A nanobody against a CMP/dCMP-type deaminase domain

Let's begin with a lysine. It sits on a helix near the N-terminus of our target, a CMP/dCMP-type deaminase domain-containing protein, and offers a binder two things: a positive charge and a long hydrocarbon stem. Beside that helix runs a strand.

Here is the target: MSNENLIEKAKVIVKPKKMRHGFTTADCGCALITDKGNIYLGVSIDTSSSIGFDAEQSAIAAMVTAGEYKIKKIVAVLEDGTVLPPCGRCREFMYQIDKDNIDTDVIVEKDKIVKLKDLLPFPWDEYL

And here is the starting nanobody: QVQLVESGGGLVQPGGSLRLSCAASGFTFDDYFMSWVRQAPGEGFEWVSSIFRDRPLGDGDSAKGRFTTSRDDAKNTLYLQMSNLQPEDTGVYYCATERLLGAIVEASSWGQGTQVTVSS

Predicted structure:
């Protein structure tokens, strides 16, 4: 699957909704494809009290609910299709779901893919 | 119920051209991702092209520059214009769809395919 196809799937689900107290949900969308070729989608959830979920966390939750753990490629975008690299929490989350996700292709710009290992070079849980 | 019917295949000489059609019914075209996929004899499936609404997506490498995908929403029809055909383009050409349904992509629906044969 091309980067453009996965980006478009992530973009289509972006549907911003204002939440209480000025927070906004679903203003970022994520699409991932697993090693089995299945695609899971998720949107950001932003609320008060430090509860918020990134779009990647929502997509990964859907993947895990379906019994899959290995991510081949992942992307997150804003409403206009702007690609965002994963935040530090999402980088750690992907690796802790399955250690083979260190080899996940992460789209960090429209025309740029890196491996998760390049975004998480010293995983802290390997030093426990 | 999603239905896809491919047509326009046939026998053509190397260097020739064909236009494949995929008539679709049972869905609103602009909510679906559409693809052309081919299978050569004894081979696996190869993605040829993908499109969402009026925008071609970057799927399919082997026919780059020779094949153009388009759609006519008024006729609910997907097209594949193939040019400069070569013997390695021989195979069955399928039209396929995907729909986003919440947090998942709905399983692909496929047509029955149309045979393309490139031979002297």
């Amino acid at each position: 699957m091309s980067n453009e196809n996965l980006i478009e799937k992530a973009k289509v689900i972006v549907k911003p909704k204002k939440m209480r107290h000025g927070f906004t949900t679903a203003d970022c969308g994520c699409a991932l494809i697993t090693d089995k070729g299945n695609i899971y989608l998720g949107v950001s959830i932003d609320t008060s009290s430090s509860i918020g979920f990134d779009a990647e966390q929502s997509a990964i939750a859907a993947m895990v609910t379906a019994g899959e753990y290995k991510i081949k490629k992942i992307v997150a975008v804003l409403e206009d299709g702007t690609v965002l690299p994963p935040c530090g929490r999402c980088r750690e989350f992907m690796y802790q779901i399955d250690k083979d996700n260190i080899d996940t292709d992460v789209i960090v710009e429209k025309d740029k893919i890196v491996k998760l290992k390049d975004l998480l070079p010293f995983p802290w849980d390997e030093y426990l | 119920q999603v239905q896809l019917v491919e047509s326009g295949g046939g026998l053509v000489q190397p260097g020739g051209s064909l236009r494949l059609s995929c008539a679709a019914s049972g869905f609103t075209f602009d909510d679906y991702f559409m693809s052309w996929v081919r299978q050569a004899p004894g081979e696996g499936f190869e993605w040829v092209s993908s499109i969402f609404r009026d925008r071609p997506l970057g799927d399919g490498d082997s026919a780059k520059g020779r094949f153009t995908t388009s759609r006519d929403d008024a006729k609910n029809t997907l097209y594949l214009q193939m040019s400069n055909l070569q013997p390695e383009d021989t195979g069955v050409y399928y039209c396929a769809t995907e729909r986003l349904l919440g947090a998942i992509v709905e399983a692909s629906s496929w047509g029955q395919g149309t045979q393309v044969t490139v031979s002297s």

Numbering is sequential along each chain and follows no antibody scheme. Every structure and outcome we discuss is computed, and none has been measured.

Our lysine is Lys9. The binder's Glu98 forms a salt bridge with it, while Phe33, Leu100 and Val105 lie against it. CDR2 covers neighbouring parts of the helix, and CDR3 reaches the target's strand at Ile39, Tyr40 and Leu41. This design is our baseline, the best so far, on which each mutant is built and against which it is judged.

We start with Gly58Ser/Glu98Asp/Leu100Gln. With these edits, the binder is predicted to hold the target far more loosely. In the baseline, Gly58 in CDR2 grazes the target's Ser2 and Glu4, and Leu100 in CDR3 rests on Lys9, Val12 and Leu41. The mutant has no reliable pose, so we cannot read new contacts. Aspartate may be too short for the salt bridge, and glutamine too polar for that greasy patch, but the effects cannot be separated.

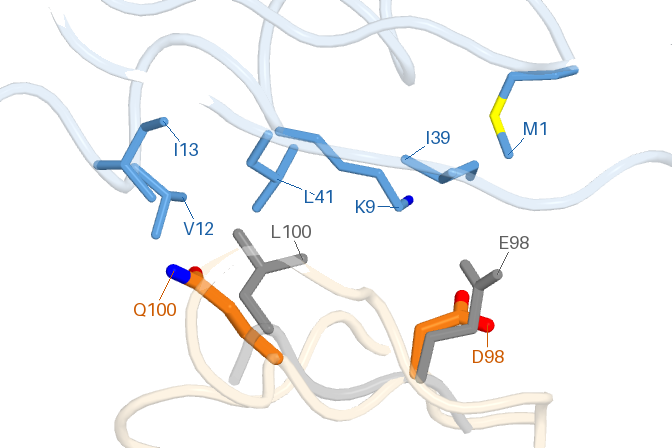
Leu100Gln and Glu98Asp near the target's Lys9, Val12 and Leu41, with old side chains gray, new ones orange and target residues blue. In every panel, a dashed line is a polar contact in that particular model; a bond that most other predictions lack is treated as absent in the text.

Next is Phe52Leu, which we class as strongly affinity-reducing in prediction. Phe52 in CDR2 lays its ring against the target's Glu8 and Val12, one helical turn apart. With leucine, no convincing complex emerges. Both side chains are hydrophobic, so the broad, flat shape of the ring probably matters.

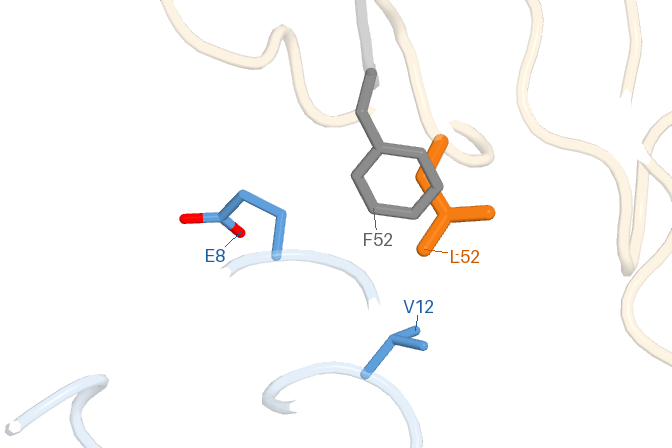
Phe52Leu beside the target's Glu8 and Val12.

Phe52Ser/Leu57Val/Gly58Pro greatly weakens predicted binding. Serine removes the ring, valine shortens the CDR2 leucine that lay on the target's Asn5 and Glu8, and proline restricts a flexible backbone position. The binder's placement becomes uncertain, and any of the three could contribute.

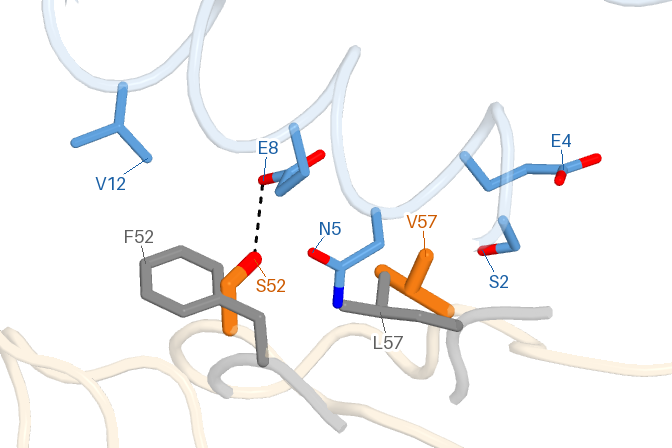
Leu57Val and Phe52Ser with the target's Asn5, Glu8 and Val12.

For Phe52Ser/Leu57Gln/Asp59Gln, the computed change in binding is a large decrease. Asp59, also in CDR2, hydrogen-bonds to the target's Ser2 and Asn5. Glutamine can make hydrogen bonds too, but is longer and uncharged. We get no trustworthy pose, and with the ring also gone, we learn little about either glutamine.

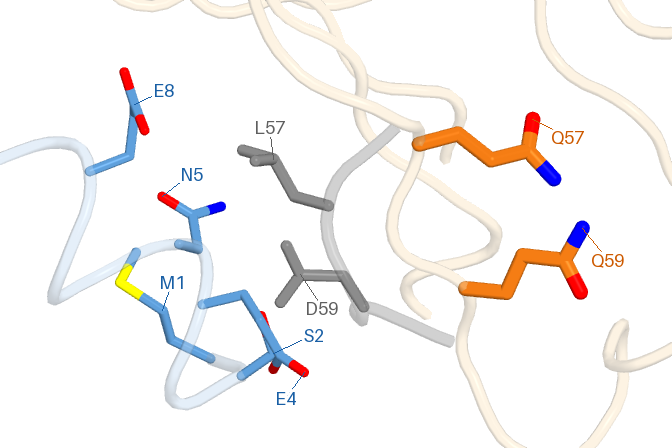
Leu57Gln and Asp59Gln near the target's Ser2, Asn5 and Glu8, with the mutant laid onto the baseline's pose.

Once we introduce Gly58Leu/Gly102Ser/Ala103Leu, the modelled grip is much looser. In CDR3, Gly102 just brushes the target's Leu41, and Ala103 makes a backbone-to-backbone hydrogen bond with it. That bond needs no large side chain, and added bulk might disturb the approach. Without a settled pose, this remains a guess.

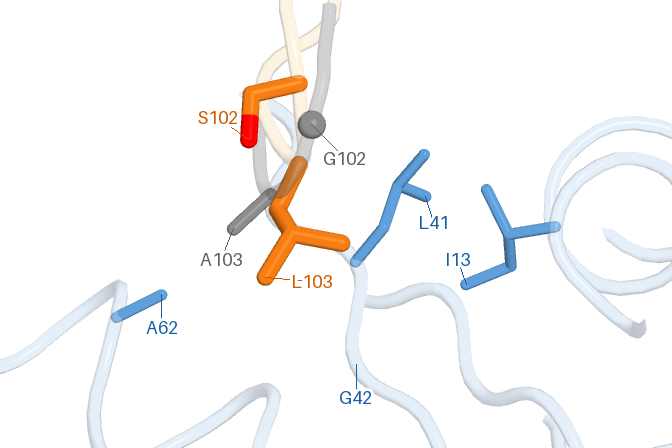
Ala103Leu and Gly102Ser near the target's Ile13, Leu41 and Ala62.

Gly102Glu on its own comes out as sharply affinity-reducing in the calculation. The binder finds no dependable position, and glycine's faint contact with Leu41 hardly explains that. Perhaps the loop needs glycine's backbone freedom, or perhaps a charge is unwelcome near this hydrophobic surface.

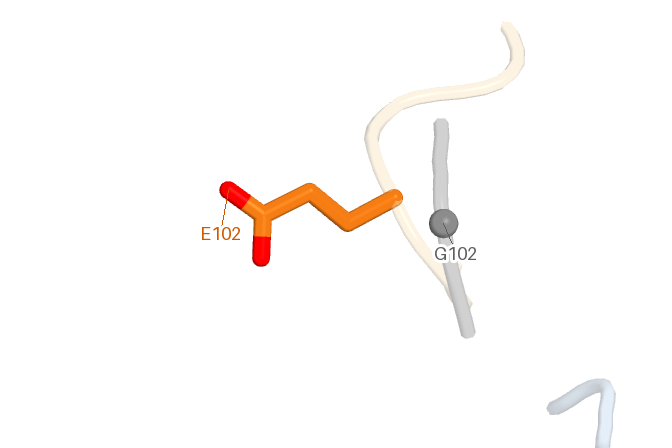
Gly102Glu, with no target residue close enough to be drawn.

Now take Phe52Trp/Gly58Val/Val105Ala, which is expected to weaken binding severely. Tryptophan enlarges the ring at 52, valine puts a branched side chain at 58, and alanine trims the CDR3 valine that touched the target's Lys9 and Ile39. No clear binding mode survives. Crowding in one loop and lost packing in the other are both plausible.

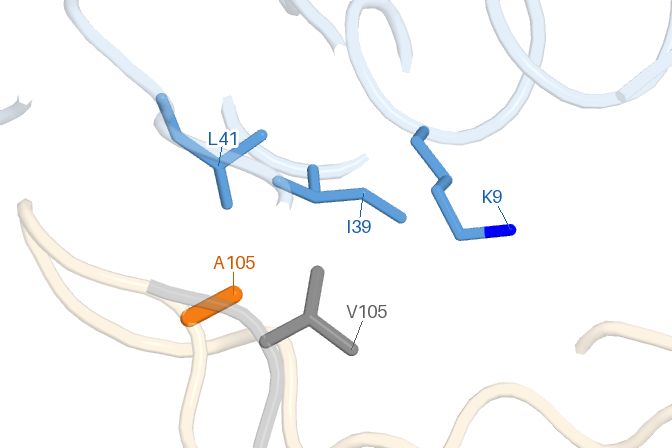
Val105Ala with the target's Lys9, Ile39 and Leu41.

With Phe52Pro, we see a steep drop in predicted binding. Proline cannot cover Glu8 and Val12 as the ring did, and it removes a backbone hydrogen-bond donor. The pose is unresolved, which could reflect lost surface, a distorted CDR2, or both.

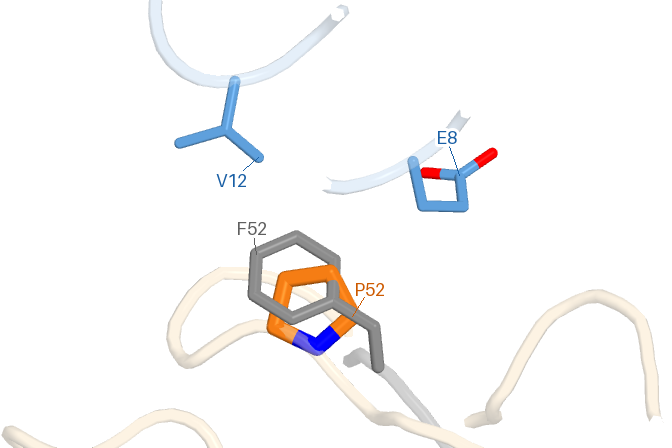
Phe52Pro beside the target's Glu8 and Val12.

Give the binder Phe52Tyr/Arg55Gly/Val105Pro, and it is modelled to bind much less tightly. Tyrosine adds only a hydroxyl, but glycine deletes the salt bridge from Arg55 in CDR2 to the target's Glu8, and proline constrains the backbone next to Ile39. No credible pose results, and we cannot say whether tyrosine alone would be tolerated.

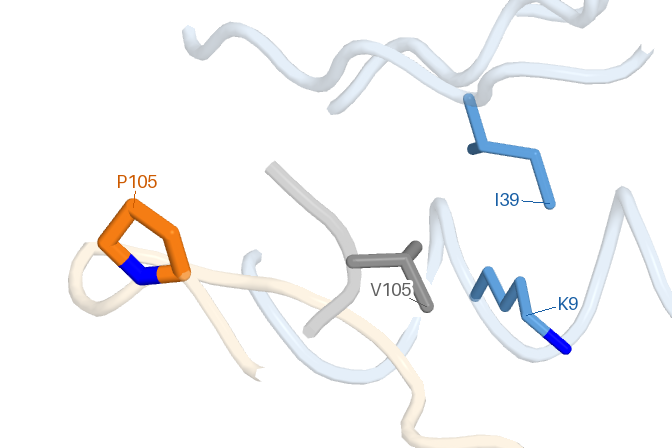
Val105Pro near the target's Lys9 and Ile39, with the mutant laid onto the baseline's pose.

Leu100Ile is classed as affinity-enhancing in prediction. Isoleucine touches the same target residues as leucine: Lys9, Val12 and Leu41. Elsewhere, the binder's Leu57 gains a backbone hydrogen bond to the target's Ser2. Moving the branch closer to the backbone keeps the size and hydrophobicity, and may seat the binder a little differently. We carry Ile100 forward as the new baseline.

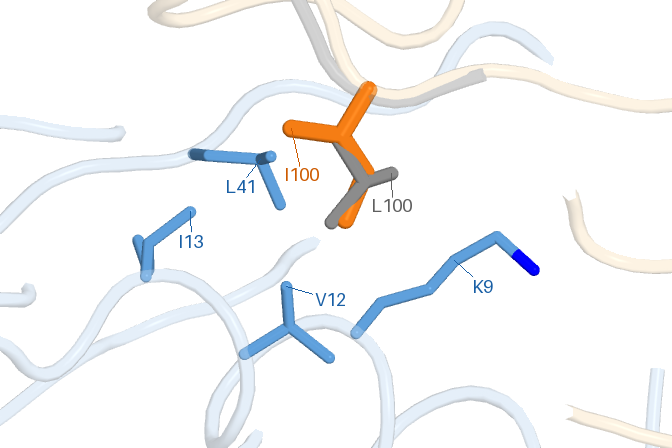
Leu100Ile among the target's Lys9, Val12, Ile13 and Leu41.

On that baseline, Phe52Ile markedly weakens computed binding. Isoleucine keeps the contact with Val12 but misses Glu8. The binder's Phe33 and Ser50 pick up contacts with the target's Asn5, while Leu57 lets go of Ser2 and Asn5, and Ile100 loses Leu41. The smaller side chain seems to unsettle both loops.

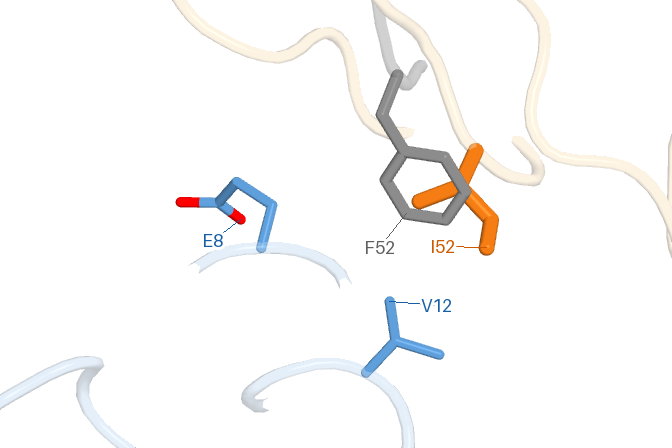
Phe52Ile beside the target's Glu8 and Val12.

For Ser50Thr/Leu57Asn/Ile100Trp, predicted binding falls a long way. Ser50 in CDR2 only skims the target's Asn5, and asparagine makes position 57 polar. Tryptophan may be too large for the space among Lys9, Val12 and Leu41, but we have neither a firm pose nor a single-edit mutant to check that.

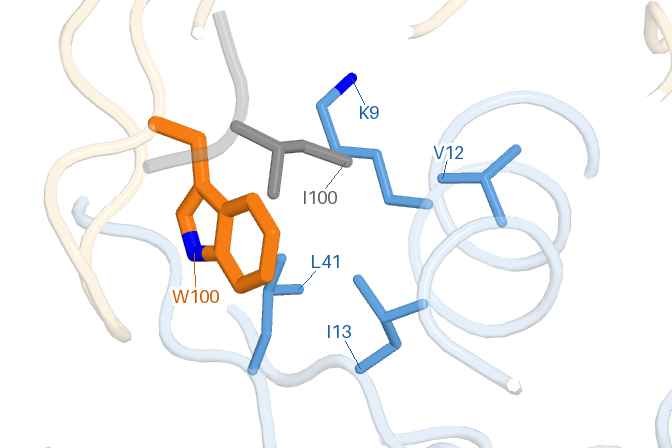
Ile100Trp among the target's Lys9, Val12, Ile13 and Leu41.

We return to Phe52Leu, now alongside Ile100, and the binder is expected to hold on far more loosely. This time we can read the contacts. Leucine reaches Val12 but not Glu8, and the hydrogen bond from Leu57 to Ser2 disappears. As with isoleucine, an aliphatic side chain appears to be a poor substitute for the ring.

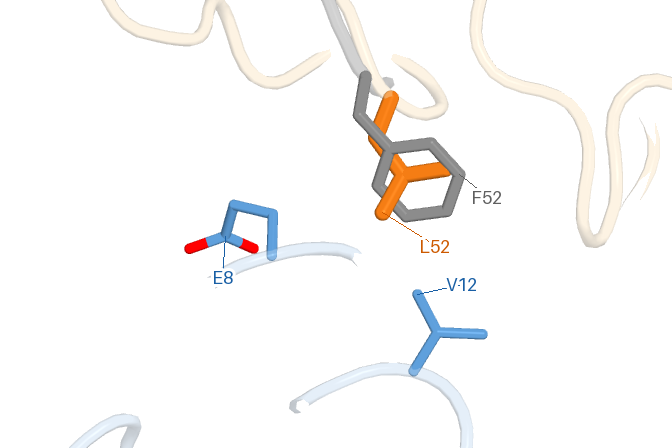
Phe52Leu in the Ile100 baseline, beside the target's Glu8 and Val12.

Leu57His/Gly102Tyr/Ala103Leu falls in the strongly affinity-reducing class, as modelled. Histidine puts a polar ring where leucine met the helix, and two bulky side chains replace small ones near the target's Ile13 and Leu41. The pose is again undefined. This fits a preference for small residues in that part of CDR3, without isolating it.

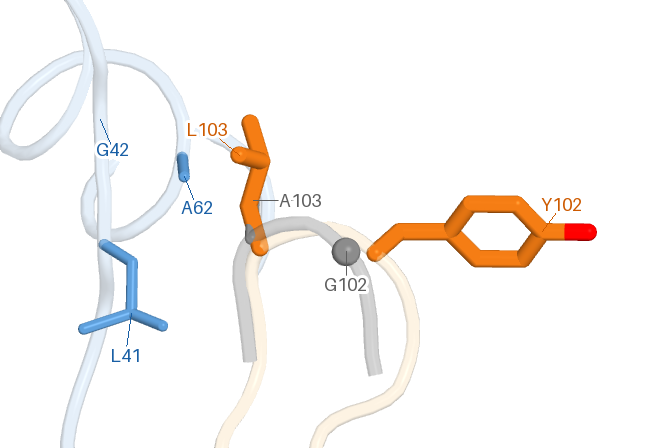
Ala103Leu and Gly102Tyr near the target's Leu41, Gly42 and Ala62.

Ser50Gly/Leu57Pro/Asp59Val greatly strengthens predicted binding. Gly50 and Pro57 make no lasting contact with the target, and Val59 only grazes Glu4, so the hydrogen bonds these positions made to Ser2 and Asn5 are gone. The binder shifts, and its framework Trp47 now lies against the target's Glu4, Asn5 and Glu8. Phe52 leaves Glu8, while Arg55 loses both its salt bridge to Glu8 and an unfavourable closeness to the target's Lys11.

My inference is that reshaping CDR2 lets the helix settle against the broad tryptophan ring. No single edit can take the credit, and we carry all three forward.

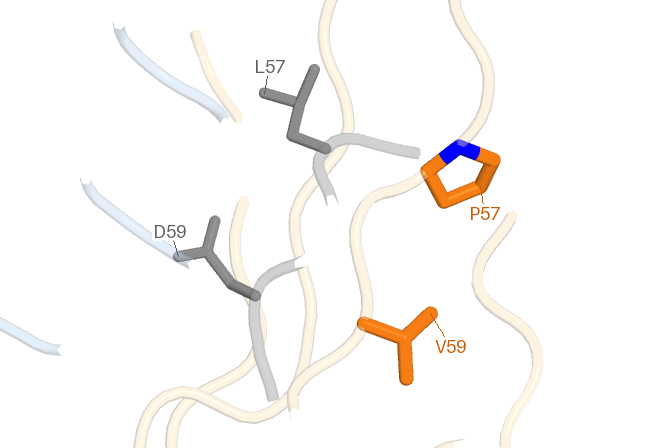
Leu57Pro and Asp59Val, with the old binder laid onto the new pose and no target residue close enough to be drawn.

That gives us the best design overall, Ser50Gly/Leu57Pro/Asp59Val/Leu100Ile, with a confidently modelled interface and far stronger predicted binding than the start.

Its sequence is: QVQLVESGGGLVQPGGSLRLSCAASGFTFDDYFMSWVRQAPGEGFEWVSGIFRDRPPGVGDSAKGRFTTSRDDAKNTLYLQMSNLQPEDTGVYYCATERILGAIVEASSWGQGTQVTVSS

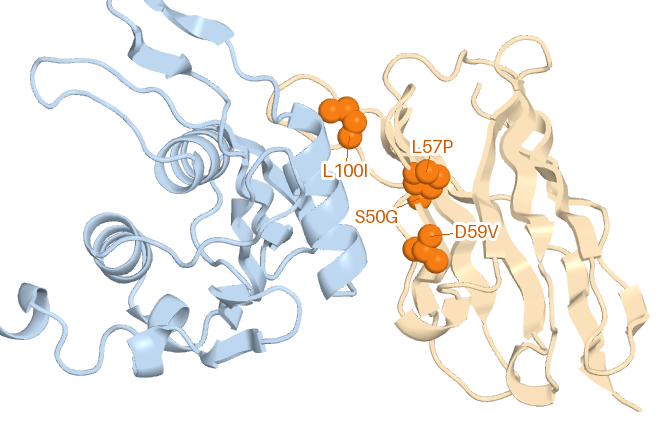
The whole final complex, with the target pale blue, the binder pale orange and side chains that differ from the start as orange spheres.

So what does this target want? Along its helix, the predictions favor aromatic cover: the binder's Trp47 over Glu4, Asn5 and Glu8, Phe33 over Glu8, Lys9 and Val12, and Phe52 on Val12. They favor a compact hydrophobic residue at 100, with isoleucine ahead of leucine, also resting on Val12 in the final pose. The best model keeps Glu98 paired with Lys9, and has Arg55 hydrogen-bonding to the target's backbone at Lys11, Val12 and Val14.

At the strand, the favored design pairs backbone with backbone, the binder's Ala103 with Leu41 and Val105 with Ile39. Hydrophobic side chains complete the fit, Ile104 on Tyr40 and Val105 on Ile39 and Leu41.

The predictions argue against leucine, isoleucine or proline at 52, against glutamate at 102 and, less certainly, against bulk at 100, 102 and 103. Like charges remain close in two places, the binder's Asp61 near Glu4 and its Lys64 near Lys110, and edits there are untested. The starting CDR2 hydrogen bonds to Ser2 and Asn5 need not be preserved, since the design the predictions favor most does without them.